# Mutating a minibinder against a GUN4-like protein

The target is a GUN4-like domain-containing protein from *Crocosphaera watsonii*, and the binder is a 94-residue minibinder. All structures and changes in binding described here are computed, not measured.

Target sequence: MAIYNSEDDCIKLRELLMLGKLKEADQKTAQIILKLTNREKQGCLYQEHLVDLPCHQLKIINQIWYEASNGYFGFSVQKKLYQDLGGKHYYDPKIWCAFGEKVGWRKNDNWLSYTDLNFNLWAPQGHLPMLGMQFWGLRGWLTLLINRLNSCQI

Starting binder: MKFIKSIKIGGVENRFYRDEKTGKIAPPEVKYNKKELPPGLSPEQISFIALTVLLMSKPFTKKELRRIKRKLEKEGTPEALARAEAIEQYLALN

A model of the two together, with the target as the first chain:
Amino acid sequence: MAIYNSEDDCIKLRELLMLGKLKEADQKTAQIILKLTNREKQGCLYQEHLVDLPCHQLKIINQIWYEASNGYFGFSVQKKLYQDLGGKHYYDPKIWCAFGEKVGWRKNDNWLSYTDLNFNLWAPQGHLPMLGMQFWGLRGWLTLLINRLNSCQI
Amino acid sequence: MKFIKSIKIGGVENRFYRDEKTGKIAPPEVKYNKKELPPGLSPEQISFIALTVLLMSKPFTKKELRRIKRKLEKEGTPEALARAEAIEQYLALN
Repeated sequence: MAIYNSEDDCIKLRELLMLGKLKEADQKTAQIILKLTNREKQGCLYQEHLVDLPCHQLKIINQIWYEASNGYFGFSVQKKLYQDLGGKHYYDPKIWCAFGEKVGWRKNDNWLSYTDLNFNLWAPQGHLPMLGMQFWGLRGWLTLLINRLNSCQI
Repeated sequence: MKFIKSIKIGGVENRFYRDEKTGKIAPPEVKYNKKELPPGLSPEQISFIALTVLLMSKPFTKKELRRIKRKLEKEGTPEALARAEAIEQYLALN
């Protein structure tokens, strides 16, 4: 059984951020997570994949985004924003919509398409990584991701 | 506030300080001559480019930074050329 080593892909992620290619960096992040979960062919994660995301690699991915953005981006930033909105470990559609507005995924009561997101450093805090709507194979994925971040002490 | 570095891109000098309370890099002190601005870029865009290079260059070797700079020069857009110039400034200081 071969274990995926994410080191080279994380080096590429850092290079994409250095080149200013934030959309490609977001897509690379999705690819890394799909490889970590053996879901690259399927292109999406379900609950069983989210609850078992490897803590070490998830921490590294978060650190890369956090450092590259002067602390504005990263899963840990999204967790804090969600918690500040009163988010719990279960899905609440009102909190989800408020979160979307806070991080800039939702404007004027409409969810933005992936291509309409703001792939630059002046985007709202927590705007990236986003990974694409089709990447998340279930409703309430944010709460599962945040629960995993908590268990990984991120 | 503790001074870190100055990165100059065209006519825009960006002086970076670390906010010791937060550990984050504070917005830079910016000084520019309007006649020397790179075409197609605002001073704000230039400061973001300088900040990105400052934040992201540390994990790369000098050889890797030169390779990235050459990729940016081949791309040739105003943003890419400004980013390439910021890398050159970073290399000259380190």

The target's site includes a helix carrying hydrophobic Leu17, Met18 and Leu19, flanked by charged Arg14, Glu15 and Lys21. A second stretch runs from helical Glu67, Ala68 and Ser69 into a loop with Asn70 and Tyr72. Another loop presents Leu121 and Trp122.

Every mutation is in the binder, and each mutant is built on and compared with the baseline, the best design so far.

## Met56Phe

Met56, in the binder's first helix, rests against target Arg14, Leu17, Met18 and Ala68. With Met56Phe in place, the binder is predicted to underperform the baseline by a wide margin.

The ring reaches target Leu22 and Leu121 but leaves Arg14. Binder Ile25 loses its backbone hydrogen bond to target Asn70, and binder Pro59 also leaves Arg14. In these surroundings, the rigid ring may shift the binder, so methionine stays.

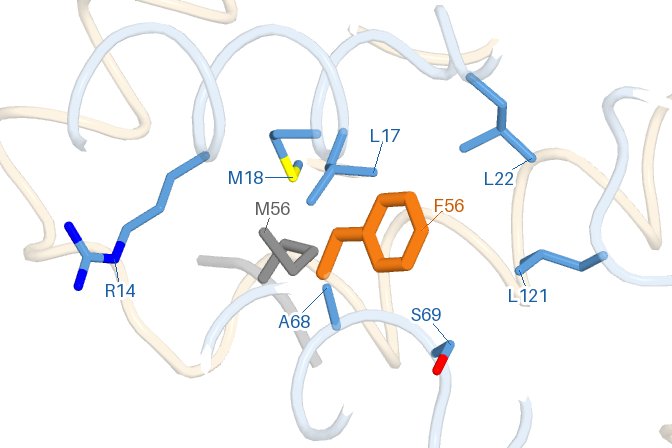
Met56Phe (old side chain gray, new orange) among target residues (blue) including Leu17, Met18, Ala68 and Leu121. Each close-up shows one of several predicted models, with close polar atoms joined by dashes; the text counts only contacts that most of the models share.

## Lys71Tyr and Leu72Phe

In the second helix, binder Lys71 forms a salt bridge with target Glu15 while lying near the like-charged Lys12, and binder Leu72 touches target Leu19. Against the target, this mutant is predicted to fare far worse than the baseline.

No reliable bound structure emerges. Tyrosine cannot make the salt bridge, and neighboring rings may crowd Leu19, but the effects cannot be separated. Neither mutation is kept.

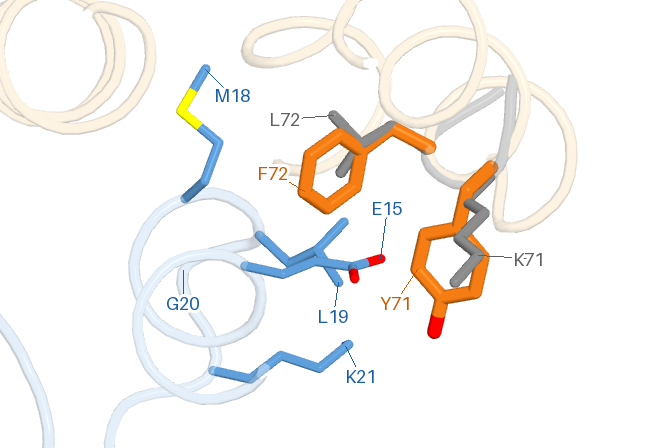
Lys71Tyr and Leu72Phe, overlaid on the baseline's pose, near target Glu15, Leu19 and Lys21.

## Leu55Arg and Ile68Thr

Binder Leu55, in the first helix, touches target Asn70, while binder Ile68, in the second, covers target Glu15, Met18 and Leu19. Bearing both mutations, the binder is expected to bind much less strongly.

Arg55 moves to target Tyr72, and Thr68 no longer reaches Glu15. Other binder contacts with target Trp122, Met18 and Arg14 disappear, suggesting that these more polar replacements unsettle the wider interface. The baseline stands.

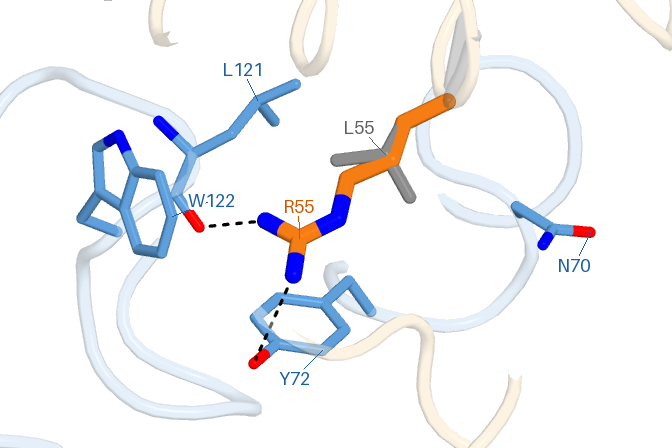
Leu55Arg near target Asn70 and Tyr72, with the old binder overlaid on the new pose.

## Pro27Glu and Thr52Val

Binder Pro27 sits in a loop without lasting target contact, and Thr52, in the first helix, touches target Leu121. This mutant is predicted to perform better than the baseline.

Glu27 also stays clear of the target, while Val52 now meets target Ala68. Binder Phe48 gains target Ser69 and Asn70, and binder Met56 gains target Glu67, although the Ile25 hydrogen bond and binder Val53's contact with target Met18 are lost. Swapping a hydroxyl for a methyl may help this helix settle here, but neither mutation is isolated. Both carry forward.

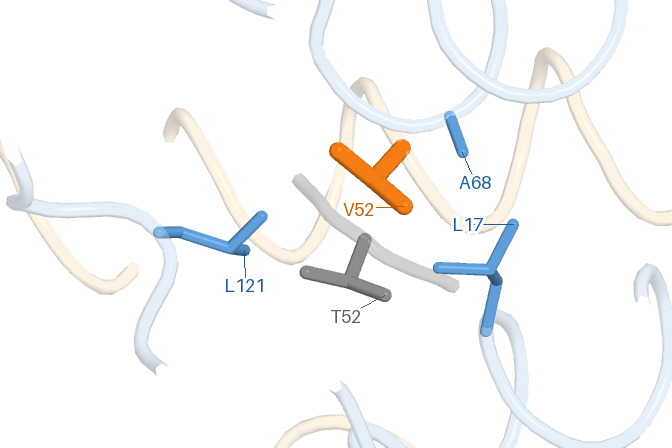
Thr52Val beside target Leu17, Ala68 and Leu121.

## Gln45Tyr and Arg83Phe

Binder Gln45, in the first helix, lies against target Trp122. Binder Arg83, in the third, hydrogen-bonds to the backbone of target Leu17 and Met18 and touches Gly20. With both mutations in place, the binder is predicted to fall far below the baseline.

Its placement becomes uncertain. Arginine can donate hydrogen bonds to exposed carbonyls at a helix end, which phenylalanine cannot. That is a plausible cause, though Tyr45 may contribute. Both are discarded.

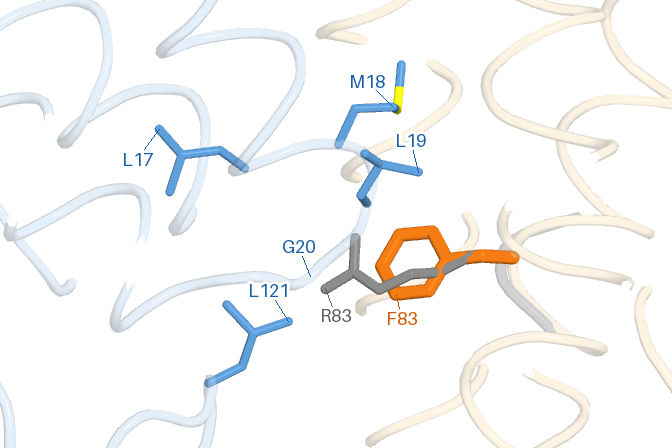
Arg83Phe, overlaid on the baseline's pose, near target Leu17, Met18 and Gly20.

## Gln45Lys and Phe48Lys

Binder Gln45 touches target Trp122, and Phe48, one turn along, spans target Ser69, Asn70, Tyr72, Leu121 and Trp122. The modelled mutant performs worse than the baseline.

Both lysines touch Trp122, and Lys48 also touches Leu121 and hydrogen-bonds to its backbone, but gives up the ring's other partners. Binder Val52, Phe60 and Lys71 lose contacts too. The narrower coverage apparently outweighs the new bond and the restored Ile25 bond, and the baseline is unchanged.

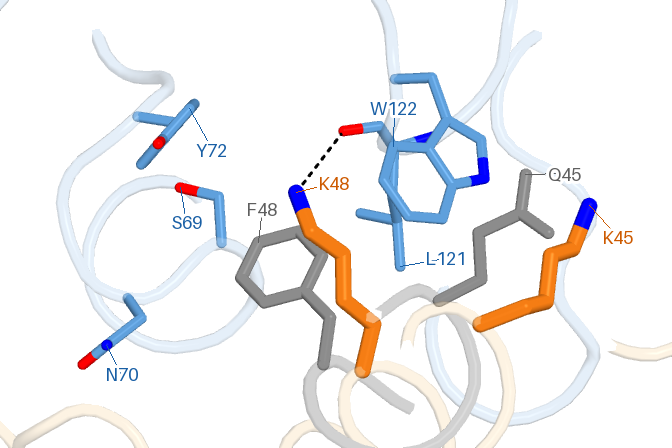
Phe48Lys and Gln45Lys near target Tyr72, Leu121 and Trp122.

## Pro59Arg

Binder Pro59, at the end of the first helix, only grazes target Arg14. Bearing Pro59Arg, the binder is predicted to bind more strongly.

Arg59 forms a salt bridge with target Glu67 and lies along Arg14. Binder Val53 regains target Met18, and binder Met56 trades Arg14 and Glu67 for target Leu17. The salt bridge probably outweighs the repulsion between the arginines. This mutant becomes the baseline.

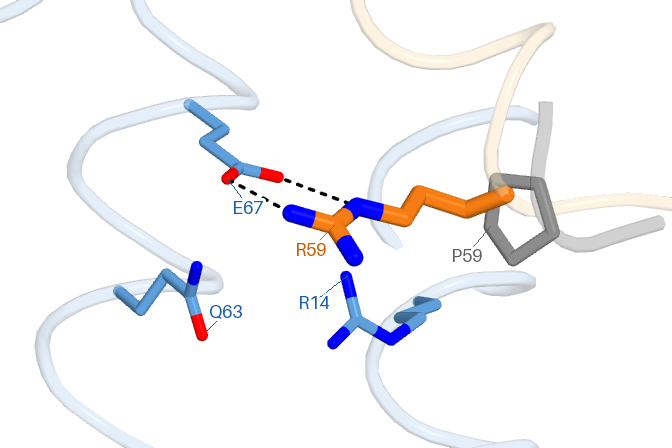
Pro59Arg with target Arg14, Gln63 and Glu67.

## Val52Ala

Binder Val52 now sits against target Ala68 and Ser69. The Val52Ala mutant is predicted to perform on par with the baseline.

Ala52 and binder Phe48 make backbone hydrogen bonds with target Asn70, while binder Leu55 loses touch with it. A closer backbone approach may compensate for the smaller side chain. With no clear gain, valine stays.

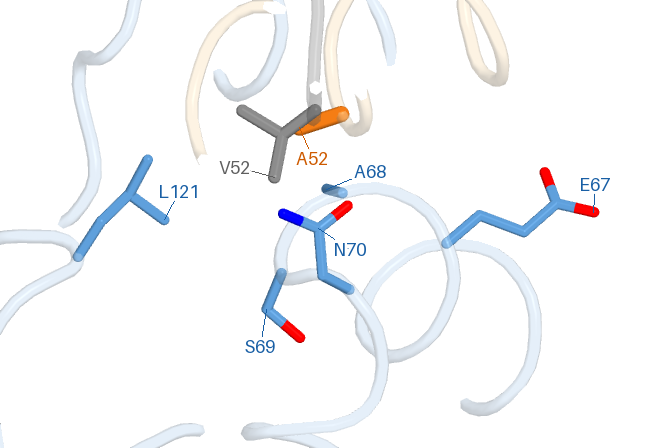
Val52Ala beside target Ala68, Ser69 and Asn70.

## Met56Leu and Ile68Thr

Binder Met56 contacts target Leu17, Met18 and Ala68, and binder Ile68 contacts target Glu15, Met18 and Leu19. With these mutations in place, the binder is expected to underperform the baseline.

Leu56 keeps methionine's partners, whereas Thr68 again loses Glu15. Both Thr68 mutants decline, hinting that this position needs isoleucine's larger nonpolar surface, but each has a second mutation. Neither change is kept.

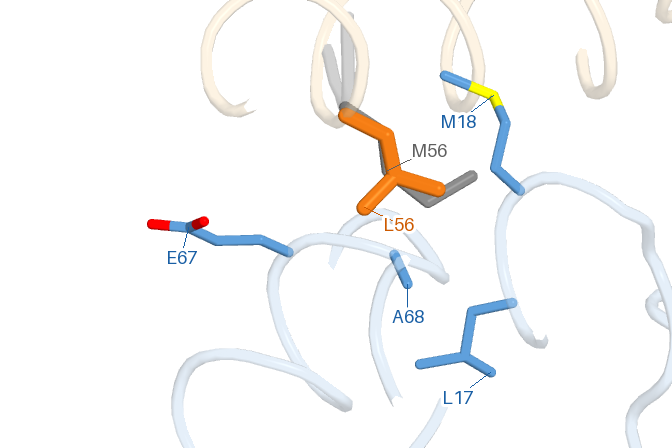
Met56Leu beside target Leu17, Met18 and Ala68.

## Phe60Arg and Glu75Thr

Binder Phe60, in the loop after the first helix, lies across target Arg14, Glu15 and Met18. Binder Glu75, in the second helix, forms a salt bridge with target Lys21. The predicted performance of this mutant is far below the baseline's.

Arg60 merely brushes the surface, Thr75 has no stable partner, and neighboring contacts with Arg14, Glu15 and Met18 are lost. Removing aromatic packing and a charge pair together likely explains the drop. The baseline holds.

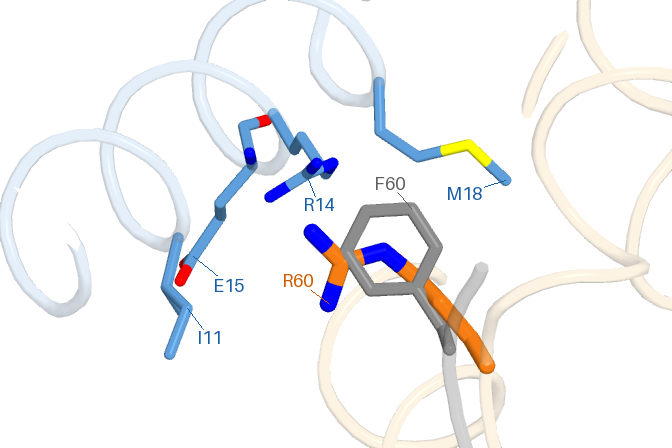
Phe60Arg near target Ile11, Arg14, Glu15 and Met18.

## Met56Phe and Glu79Gln

Binder Met56 still contacts target Leu17, Met18 and Ala68, while Glu79, in the third helix, scarcely reaches target Trp122. Bearing this pair, the binder is predicted to bind more strongly.

Phe56 lies against target Arg14, Met18, Glu67 and Ala68, and Gln79 settles on Trp122, although binder Phe48, Val52 and Leu55 lose some contacts. Earlier, Met56Phe alone did badly, with its ring toward target Leu22 and Leu121. The intervening mutations may let it sit differently, or neutral Gln79 may supply the gain. Both carry forward.

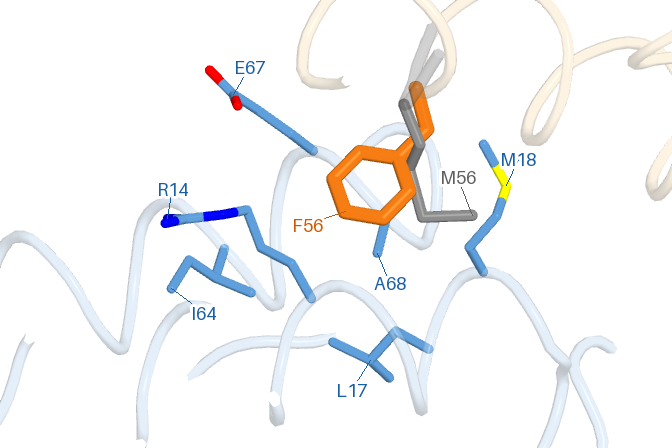
Met56Phe among target Arg14, Met18, Glu67 and Ala68.

## Ile68Lys and Arg83Gln

Binder Ile68 covers target Glu15, Met18 and Leu19, and binder Arg83 bonds to the backbone of target Leu17 and Met18. This mutant is predicted to perform far worse than the baseline.

No dependable pose is found. Lysine puts a charge on a largely hydrophobic patch, and glutamine may be too short to make arginine's bonds. Either could be responsible, and both are dropped.

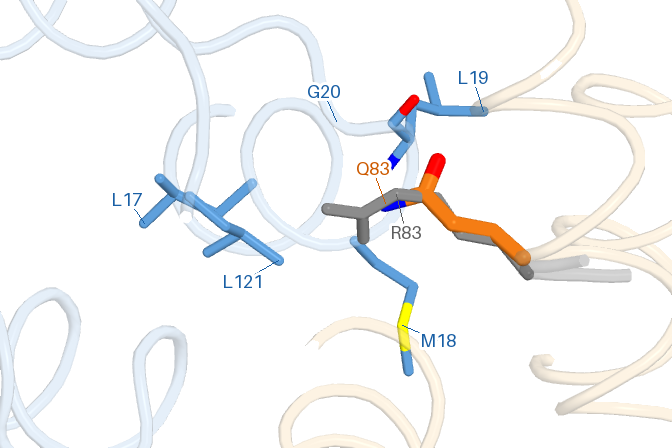
Arg83Gln, overlaid on the baseline's pose, near target Leu17, Met18 and Leu19.

## Ile49Leu and Ser57Tyr

In the first helix, binder Ile49 touches target Trp122, and binder Ser57 skims target Met18. With these mutations in place, the binder is predicted to trail the baseline badly.

The complex cannot be modelled with confidence, so no contacts explain the result. Tyrosine may be too bulky, or leucine's different branching may matter. The baseline remains.

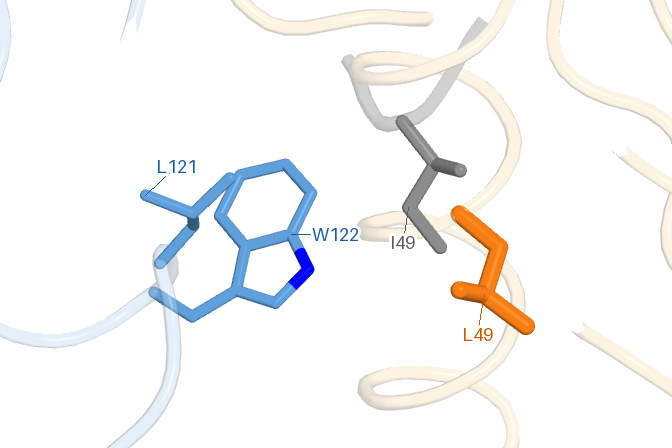
Ile49Leu near target Leu121 and Trp122.

## Glu27Pro and Val52Thr

These mutations restore the starting residues: binder Glu27 has no lasting target contact, and binder Val52 touches target Ser69 and Asn70. The modelled mutant performs about as well as the baseline.

Pro27 stays clear, Thr52 meets target Ser69 and Leu121, and binder Phe56 gains target Leu17. The pair's earlier advantage seems to depend on the surrounding sequence. Glu27 and Val52 stay.

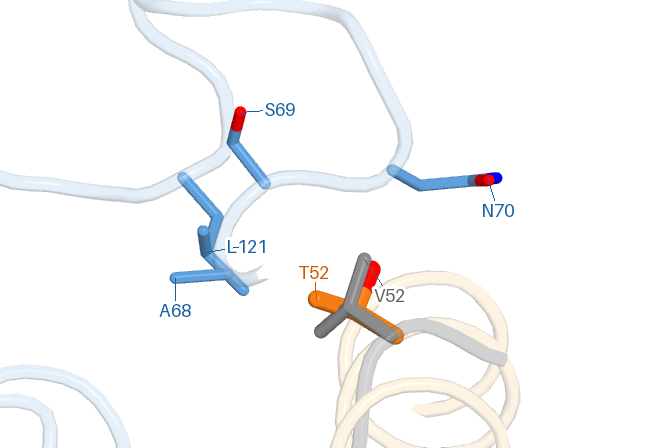
Val52Thr beside target Ser69, Asn70 and Leu121.

## Gln45Lys and Phe48Lys with Phe56 present

Binder Gln45 touches target Trp122, while binder Phe48 now touches only target Tyr72 and Leu121. Bearing both lysines, the binder is predicted to bind with about the same strength.

Each lysine keeps its predecessor's partners, probably through its long hydrocarbon stem. The same pair hurt when Phe48 covered more of the target, so there may now be less to lose. The baseline is retained.

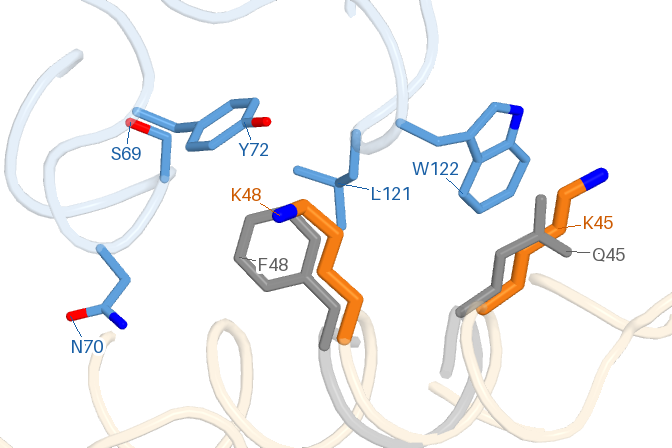
Phe48Lys and Gln45Lys beside target Tyr72, Leu121 and Trp122.

## Gln79Thr and Arg83Asp

Binder Gln79 rests on target Trp122, and binder Arg83 bonds to the backbone of target Leu17 and Met18 while touching Leu19 and Gly20. This mutant is expected to perform far worse than the baseline.

It has no trustworthy bound structure. Aspartate would point a negative charge toward backbone carbonyls, and threonine may fall short of Trp122. Neither is adopted.

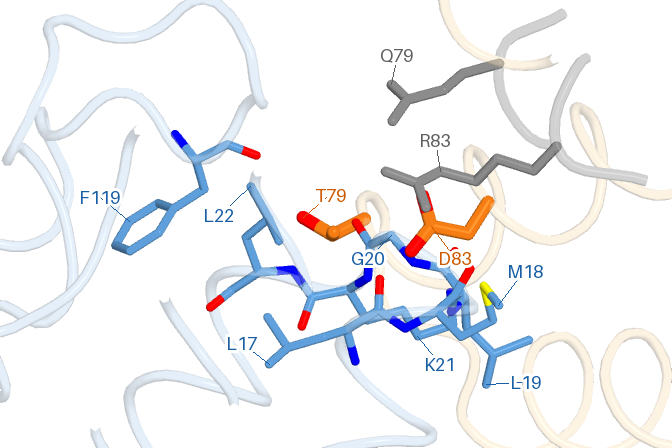
Arg83Asp and Gln79Thr, overlaid on the baseline's pose, near target Leu17, Met18, Leu19 and Gly20.

## The final design

The best design carries Pro27Glu, Thr52Val, Met56Phe, Pro59Arg and Glu79Gln. It is predicted to be far better than the starting binder, with a confidently modelled interface.

Final binder: MKFIKSIKIGGVENRFYRDEKTGKIAEPEVKYNKKELPPGLSPEQISFIALVVLLFSKRFTKKELRRIKRKLEKEGTPQALARAEAIEQYLALN

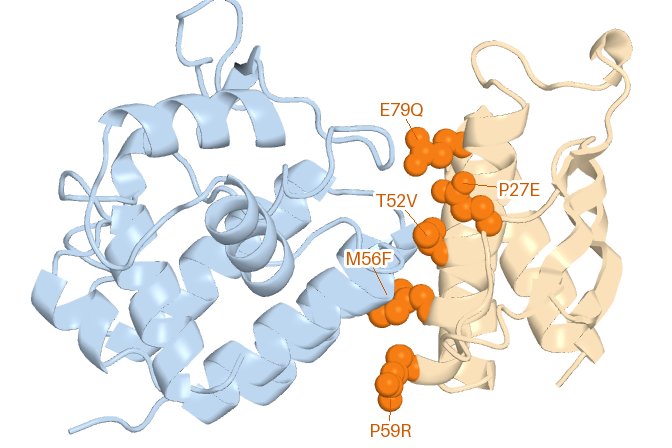
The final complex, target pale blue and binder pale orange, with mutated side chains as orange spheres.

## What this target wants

The predictions favor hydrophobic cover over target Met18 and Leu19, supplied by binder Val53, Phe56, Phe60, Ile68, Leu72 and Ile87. Around it they favor complementary charges: binder Arg59 for target Glu67, binder Arg67 and Lys71 for target Glu15, and binder Glu75 for target Lys21. Of these, only Arg59 is tested alone.

They also favor a long hydrogen-bond donor at binder position 83, facing the backbone of target Leu17 and Met18. Every mutant lacking Arg83 loses a reliable pose, although each carries another mutation.

Target Trp122 is covered by binder Leu41, Gln45, Ile49 and Gln79. Binder position 52 accepts small side chains, while phenylalanine's value at 48 and 56 appears to depend on the rest of the design.

The predictions disfavor mutants that put polar or charged residues at binder positions 60 and 68, or new aromatic rings at 57, 71 and 72. These warnings come from paired mutations, so the blame for any one position remains uncertain.